# Designing a minibinder for a DUF192 protein

The target is the DUF192 domain-containing protein from Idiomarina tyrosinivorans.

Target sequence: MQGAQTLWPRATLMKQFSQRLIGLIGRQHLHADEAYWFPYCRAIHTFGMQQPLDLIAVDKGMQIVAVERFVLPNRSCRFRGAYGVIETLAGCYWPLEHWIGRVLTIEQGGSDESNSCRIDLCER

Starting binder: NELEFYVGFGMSFFDIMLENNGKEISKKEYLEFIKDMFFGYESDFYKELIKELKKELEKKLKKQ

The two are predicted to dock like this:
């Protein structure tokens, strides 16, 4: 991935059925370099959360199609046309709104956990 | 049983969505949200969960 920029080096693949309903309930003290990648997802909730989130929806080609910032706890969001959603701590440094249409890649492996991944912004 | 637990969780989720919207949320809107949450995810358990949620939601709405 020459020229790729890492956006979230400490991401987690959320592939389990139950993770869709539970979401991130019970997770506290999220850090800015963490993200949670939910493939095959068009809607999320923040019920039971203690921190606000930034949400990034991608389409089938992994293009960013929507960004929602500072989503408070106890909310729900739908992203029509999404094929997956990334959840991260609110206040993400990256200018994501300017990157709608850009492509993300998910790089698995390279950590101590089997579901660990890295989320990169593909070079144009 | 595992199915019963998740049916209960899903019905509690309906109540929370209704509360947060400050209005009625339709059966259709709730079910579409659940389906969007599991978009593209296919398993026998998921299909059975959706089936049971429809049944429980219909019961709840008829009582009202």
């Amino acid at each position: 991935m020459q020229g790729a920029q890492t956006l979230w080096p400490r991401a987690t693949l959320m592939k389990q059925f139950s993770q869709r309903l539970i979401g991130l309930i019970g997770r506290q003290h999220l850090h800015a370099d963490e993200a949670y990648w939910f493939p095959y997802c068009r809607a999320i909730h923040t019920f039971g959360m203690q921190q606000p989130l930034d949400l990034i929806a991608v389409d089938k080609g992994m293009q960013i199609v929507a960004v929602e910032r500072f989503v408070l706890p106890n909310r729900s969001c739908r992203f029509r046309g999404a094929y997956g959603v990334i959840e991260t701590l609110a206040g993400c440094y990256w200018p994501l709104e300017h990157w709608i249409g850009r492509v993300l890649t998910i790089e698995q492996g390279g950590s101590d956990e089997s579901n660990s991944c890295r989320i990169d912004l593909c070079e144009r | 049983n595992e199915l019963e637990f998740y049916v209960g969780f899903g019905m509690s989720f309906f109540d929370i969505m209704l509360e947060n919207n400050g209005k009625e949320i339709s059966k259709k809107e709730y079910l579409e949200f659940i389906k969007d949450m599991f978009f593209g995810y296919e398993s026998d358990f998921y299909k059975e969960l959706i089936k049971e949620l429809k049944k429980e939601l219909e019961k709840k709405l008829k009582k009202q």

Every structure here, and every effect of a mutation, is predicted by computer rather than measured.

1. Problem: What happens with tyrosines in place of the binder's Asp36 and Met37, both in helix 2? The starting design, our first template, has no reliable pose on the target, so its residues have no known contacts.

Solution: Predicted affinity is lower. The candidate has no reliable pose either, leaving no contacts to explain the drop. The template stays.

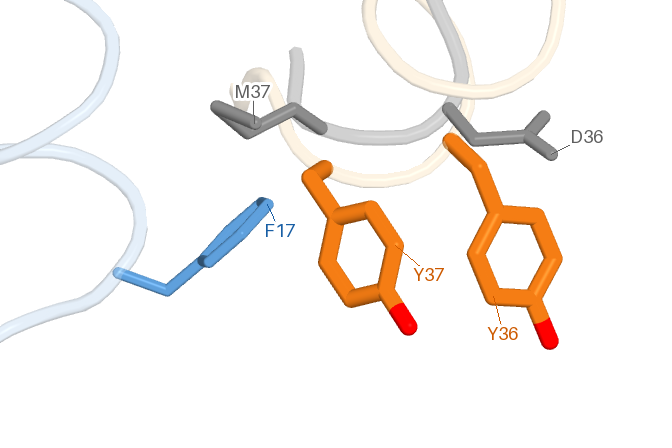
Tyrosines in place of binder Asp36 and Met37 near target Phe17, with the old binder overlaid on the new pose; old side chains are gray, new ones orange and target residues blue. Dashes in these pictures mark polar contacts in a single prediction; some don't hold up in repeat predictions, and the text doesn't count them.

2. Problem: What about valine in place of the binder's Tyr6 (helix 1) and leucine in place of Phe45 (helix 3)? Neither old ring has a known partner.

Solution: Predicted affinity is about the same. Both new side chains rest against the target's Phe17, a natural partner for greasy groups, but this brings no advantage and neither mutation is kept.

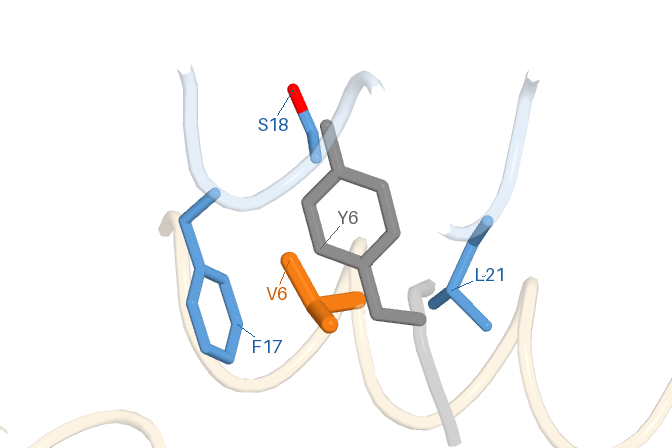
Valine in place of binder Tyr6, with target Phe17, Ser18 and Leu21.

3. Problem: How does the binder fare with leucine in place of Phe39? This residue lies in the loop between helices 2 and 3, with no established contacts.

Solution: There is little change in predicted affinity. Leu39 forms a backbone-to-backbone hydrogen bond with the target's Tyr40 and lies against that residue, Arg42 and Tyr83. Leucine appears to be tolerated, but the template is unchanged.

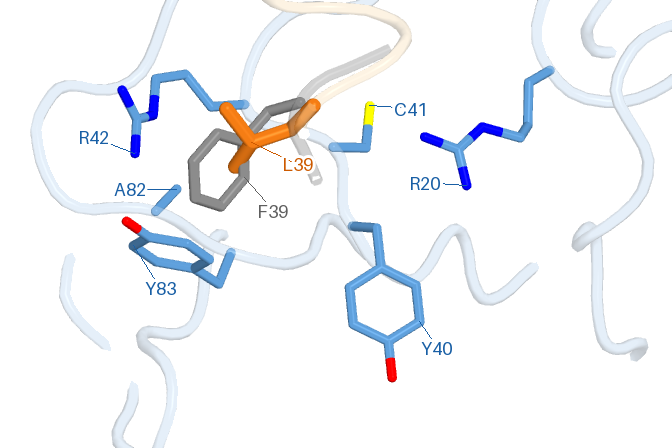
Leucine in place of binder Phe39, with target residues including Tyr40, Arg42 and Tyr83.

4. Problem: What comes of glutamine in place of Phe38 and valine in place of Gly40? Neither of these binder loop residues has a defined contact.

Solution: The candidate has lower predicted affinity and no dependable pose. Losing a hydrophobic ring could be costly, as could restricting a flexible glycine position, but the two effects cannot be separated. Both mutations are dropped.

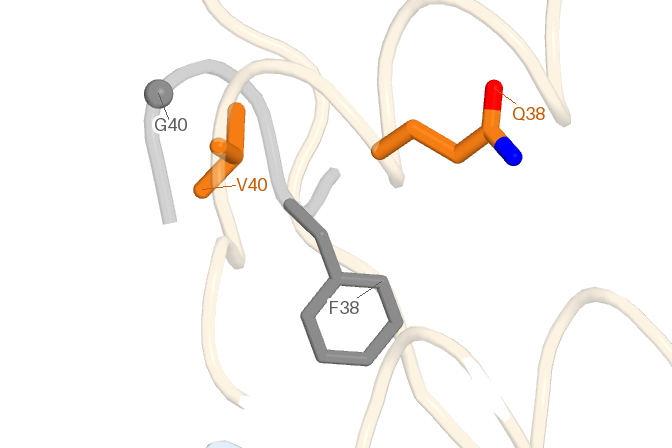
Glutamine and valine in place of binder Phe38 and Gly40, with the old binder overlaid on the new pose.

5. Problem: What is the effect of lysine in place of the binder's Phe13 (helix 1) and isoleucine in place of Phe45 (helix 3)? Where the old rings meet the target is unknown.

Solution: Predicted affinity hardly moves, and the template stays. The pose remains uncertain, so this is weak evidence that either ring is dispensable: there may be little interface to lose.

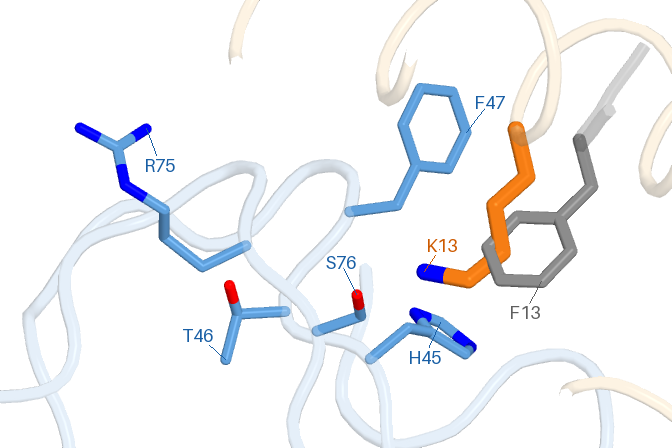
Lysine in place of binder Phe13, with target residues including His45 and Phe47.

6. Problem: What follows from aspartate in place of the binder's Glu32 (helix 2) and arginine in place of Phe38 (loop)? Neither original has an identified partner.

Solution: Predicted affinity comes out lower, again without a trustworthy pose, and the pair is discarded. Chemically, shortening an acid is a smaller step than swapping a ring for a positive charge, though this candidate alone cannot assign blame.

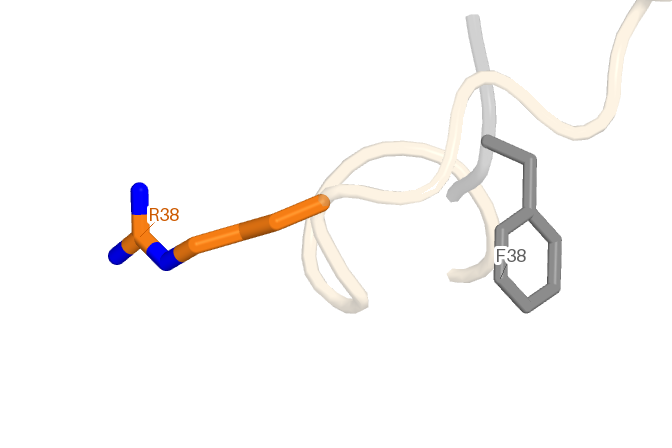
Arginine in place of binder Phe38, with the old binder overlaid on the new pose.

7. Problem: How about histidine in place of Phe38 and glutamine in place of Phe39? No contacts can be assigned to these neighbors in the binder's loop.

Solution: The result is lower predicted affinity and no settled pose, so the template stands. All three candidates that make position 38 more polar have lost ground, hinting at a need for hydrophobic bulk, although each carries a second mutation.

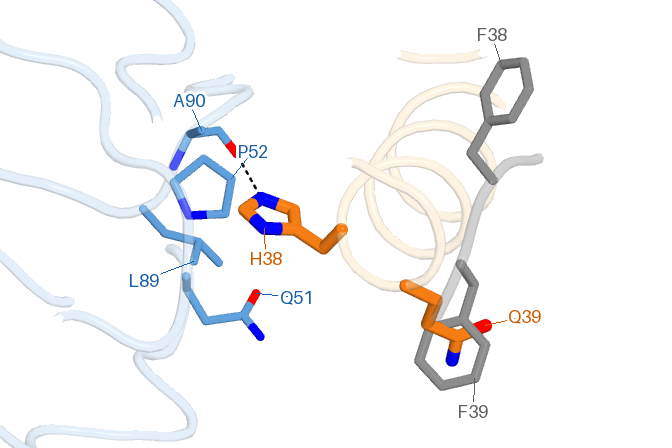
Histidine and glutamine in place of binder Phe38 and Phe39 near target Gln51, Pro52, Leu89 and Ala90, with the old binder overlaid on the new pose.

8. Problem: What happens with serine in place of Gly40 and glutamate in place of Tyr41? These binder loop residues also lack known contacts.

Solution: Predicted affinity is lower, and neither mutation is carried forward. Trading an aromatic ring for a charge might remove useful packing surface, but no firm pose emerges to support that explanation.

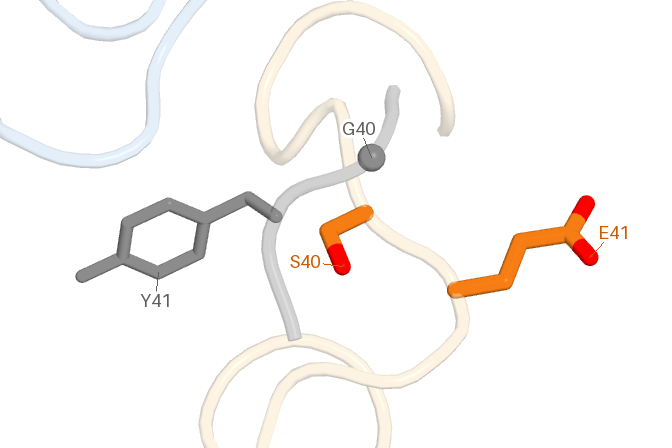
Serine and glutamate in place of binder Gly40 and Tyr41, with the old binder overlaid on the new pose.

9. Problem: What does aspartate in place of the binder's Glu32 do by itself? The helix 2 glutamate has no established partner.

Solution: Predicted affinity is essentially unchanged, the pose is still unresolved, and the template stays. This does help interpret candidate 6: since the shorter acid makes little difference alone, arginine at position 38 is the likely cause of that decline.

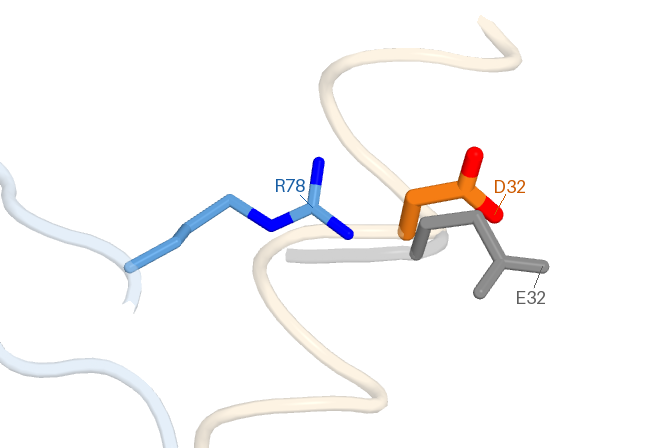
Aspartate in place of binder Glu32, with target Arg78.

10. Problem: What about leucine in place of the binder's Ile16 (helix 1) and phenylalanine in place of Leu49 (helix 3)? Neither old side chain has a defined place on the target.

Solution: Predicted affinity is far higher, and the binder now adopts a clear pose. Leu16 sits against the target's Phe47, while Phe49 meets its Phe17 and Leu21. The larger ring may fill out a hydrophobic cluster, and leucine suits a helix better than isoleucine, but neither mutation can be credited alone. This candidate becomes the template.

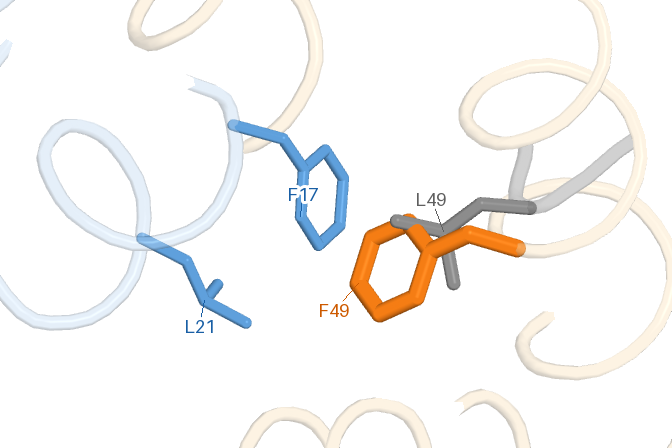
Phenylalanine in place of binder Leu49, with target Phe17 and Leu21.

11. Problem: How does the binder fare with phenylalanine in place of Asn20? This helix 1 residue only grazes the target's Phe47 and Asn74.

Solution: The mutation gives higher predicted affinity and joins the template. Phe20 packs against the target's Asn74, although the binder's Phe9 loses touch with target Ile25. A broad, flat ring probably covers this edge of the site better than a small amide does.

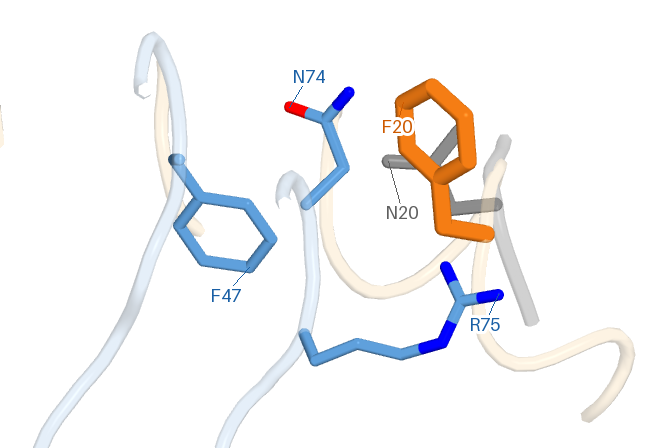
Phenylalanine in place of binder Asn20, with target Phe47, Asn74 and Arg75.

12. Problem: What comes of methionine in place of the binder's Phe20, the helix 1 ring resting on target Asn74?

Solution: Predicted affinity is lower, so phenylalanine stays. Met20 still reaches Asn74, but contacts shift along the helix: binder Phe9 regains target Ile25, while binder Phe13 loses target Leu21 and Ile25. Hydrophobicity alone seems insufficient here. The rigid ring may seat the helix better than either methionine or asparagine.

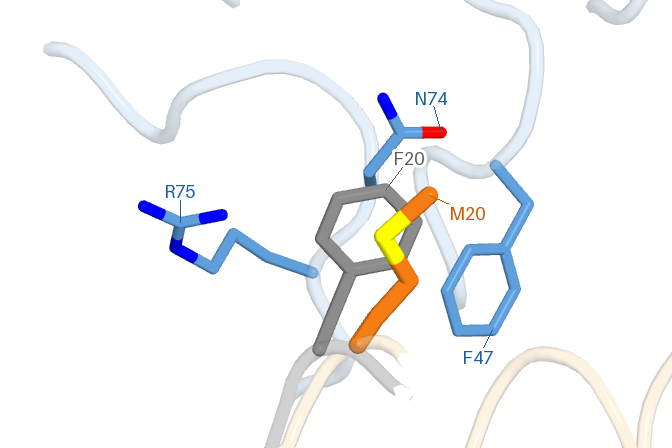
Methionine in place of binder Phe20, with target Phe47, Asn74 and Arg75.

13. Problem: What is the effect of tryptophan in place of the binder's Phe9 (helix 1) and methionine in place of Glu32 (helix 2)? Phe9 contacts the target's Leu21 and Ile22, while Glu32 just brushes its Arg78.

Solution: Predicted affinity holds roughly level. Trp9 keeps Ile22 and exchanges Leu21 for Ile25, Met32 remains at the fringe of Arg78, and binder Phe20 picks up target Phe47. The larger ring seems to redistribute the packing without improving it. The template is retained.

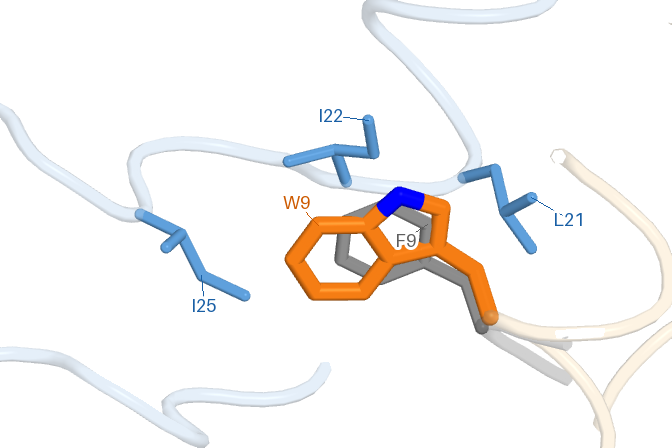
Tryptophan in place of binder Phe9, with target Leu21, Ile22 and Ile25.

14. Problem: What follows from tryptophan in place of the binder's Met37 (helix 2) and tyrosine in place of Phe39 (loop)? Met37 nestles against the target's Leu21, Ala43 and His45. Phe39 touches its Cys41, Arg42 and Tyr83 and shares a backbone hydrogen bond with its Tyr40.

Solution: Predicted affinity is far lower, and the pose becomes uncertain. Tryptophan may be too bulky for the methionine's space, which would also fit the tyrosine tried there in candidate 1. The added hydroxyl at position 39 could contribute too. Both mutations are rejected.

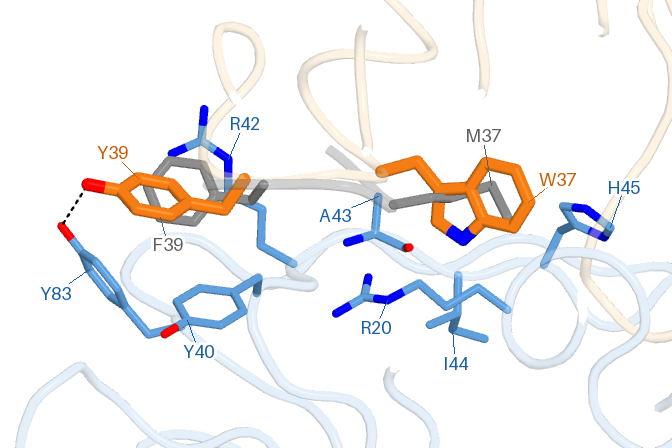
Tryptophan and tyrosine in place of binder Met37 and Phe39, with target residues including Tyr40, Arg42, Ala43, His45 and Tyr83.

15. Problem: How about histidine in place of Phe9 and asparagine in place of Phe13, both in the binder's helix 1? Phe9 lies on the target's Leu21 and Ile22, and Phe13 spans its Leu21, Ile25, His45 and Phe47.

Solution: This pair has far lower predicted affinity and no reliable pose, so the template stays. Smaller, polar side chains are probably poor partners for this largely hydrophobic patch. Candidate 5 tolerated lysine at position 13, but its template had no defined interface to disrupt.

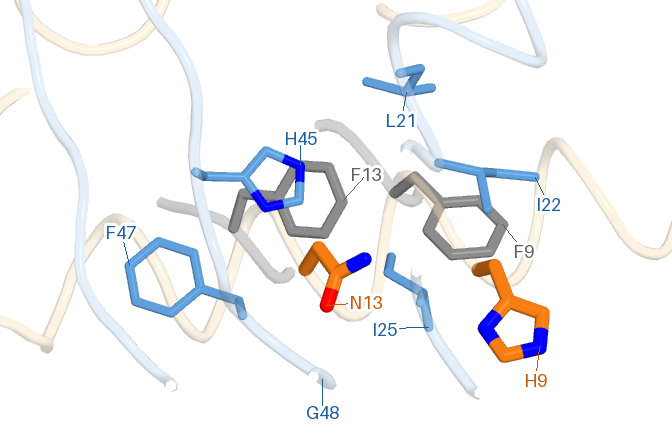
Histidine and asparagine in place of binder Phe9 and Phe13, with target residues including Leu21, Ile22, Ile25 and Phe47.

16. Problem: What happens with lysine in place of the binder's Glu19, a helix 1 residue with no consistent target contact?

Solution: Predicted affinity is much the same. Lys19 finds no lasting partner either, which probably explains why reversing the charge matters so little. The mutation is not adopted.

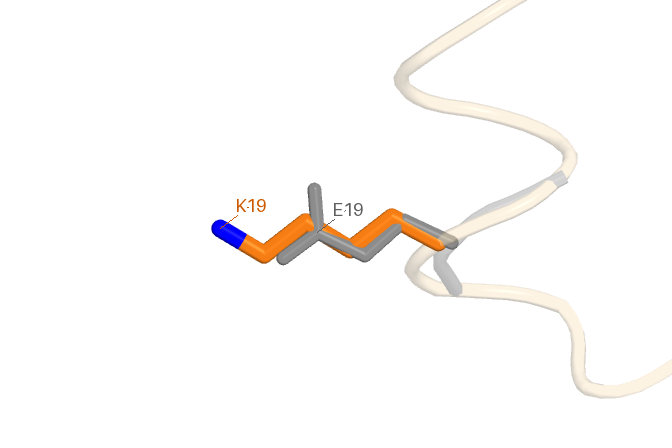
Lysine in place of binder Glu19.

17. Problem: What comes of leucine in place of Phe39 and aspartate in place of Gly40, in the binder's loop? Phe39 packs against the target's Cys41, Arg42 and Tyr83, with a backbone hydrogen bond to its Tyr40. Gly40 only skims that same Tyr40.

Solution: Predicted affinity is higher, and both mutations enter the template. Leu39 preserves the old contacts and adds packing against target Tyr40, while Asp40 hydrogen-bonds to target Tyr83. A carboxylate is a good acceptor for a tyrosine hydroxyl, so that bond plausibly helps. Leucine alone made little difference in candidate 3, but on another template, so the credit remains shared.

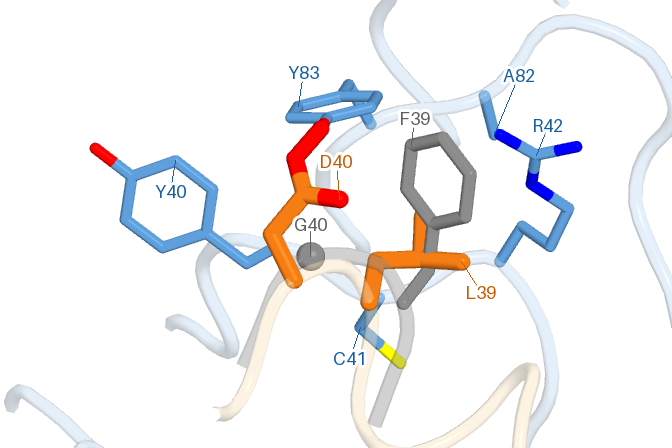
Leucine and aspartate in place of binder Phe39 and Gly40, with target Tyr40, Cys41, Arg42, Ala82 and Tyr83.

Candidate 17 is the best design overall, with a confidently modelled interface and far higher predicted affinity than the starting binder. It carries Leu16, Phe20, Leu39, Asp40 and Phe49.

Final sequence: NELEFYVGFGMSFFDLMLEFNGKEISKKEYLEFIKDMFLDYESDFYKEFIKELKKELEKKLKKQ

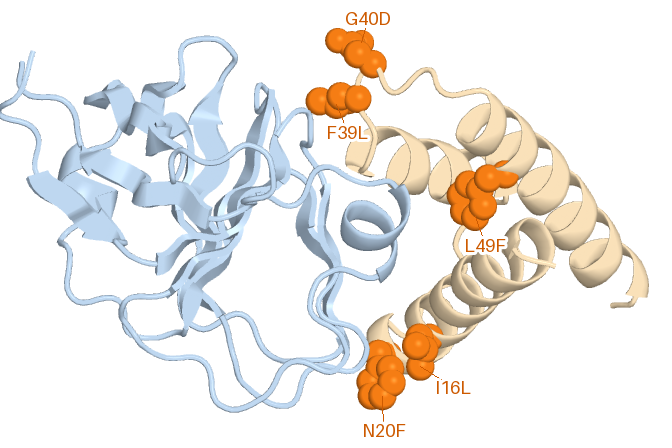
The final complex, with the target in pale blue, the binder in pale orange and side chains that differ from the start as orange spheres.

What does this target want from a binder? The predictions favor broad hydrophobic coverage. Binder Tyr6, Phe38, Tyr41, Phe45, Tyr46 and Phe49 gather around the target's Phe17, and several also reach its Leu21. Along helix 1, binder Phe9 covers target Ile22, while Phe13, Leu16 and Met17 meet target Phe47. Large nonpolar side chains appear to suit these positions. At binder position 20, against target Asn74, phenylalanine is favored over both asparagine and methionine.

In helix 2, binder Phe33 lies across the target's strands, and the flexible Met37 fits among target Leu21, Ala43 and His45. Polar contacts complete the modelled interface. Binder Asp36 forms a salt bridge with target Arg78 and backbone hydrogen bonds with target Arg42 and Ala43, and binder Tyr41 hydrogen-bonds to the backbone of target Phe17. In the loop, the favored pairing is leucine at 39 and aspartate at 40, both contacting target Tyr83.

The predictions argue against polar replacements at binder positions 9 and 13 together, polar or charged residues at 38, bulky rings at 37, and serine at 40 with glutamate at 41, though these warnings come from paired mutations. The substitutions tried at positions 19 and 32, outside the main packing, offer no predicted gain.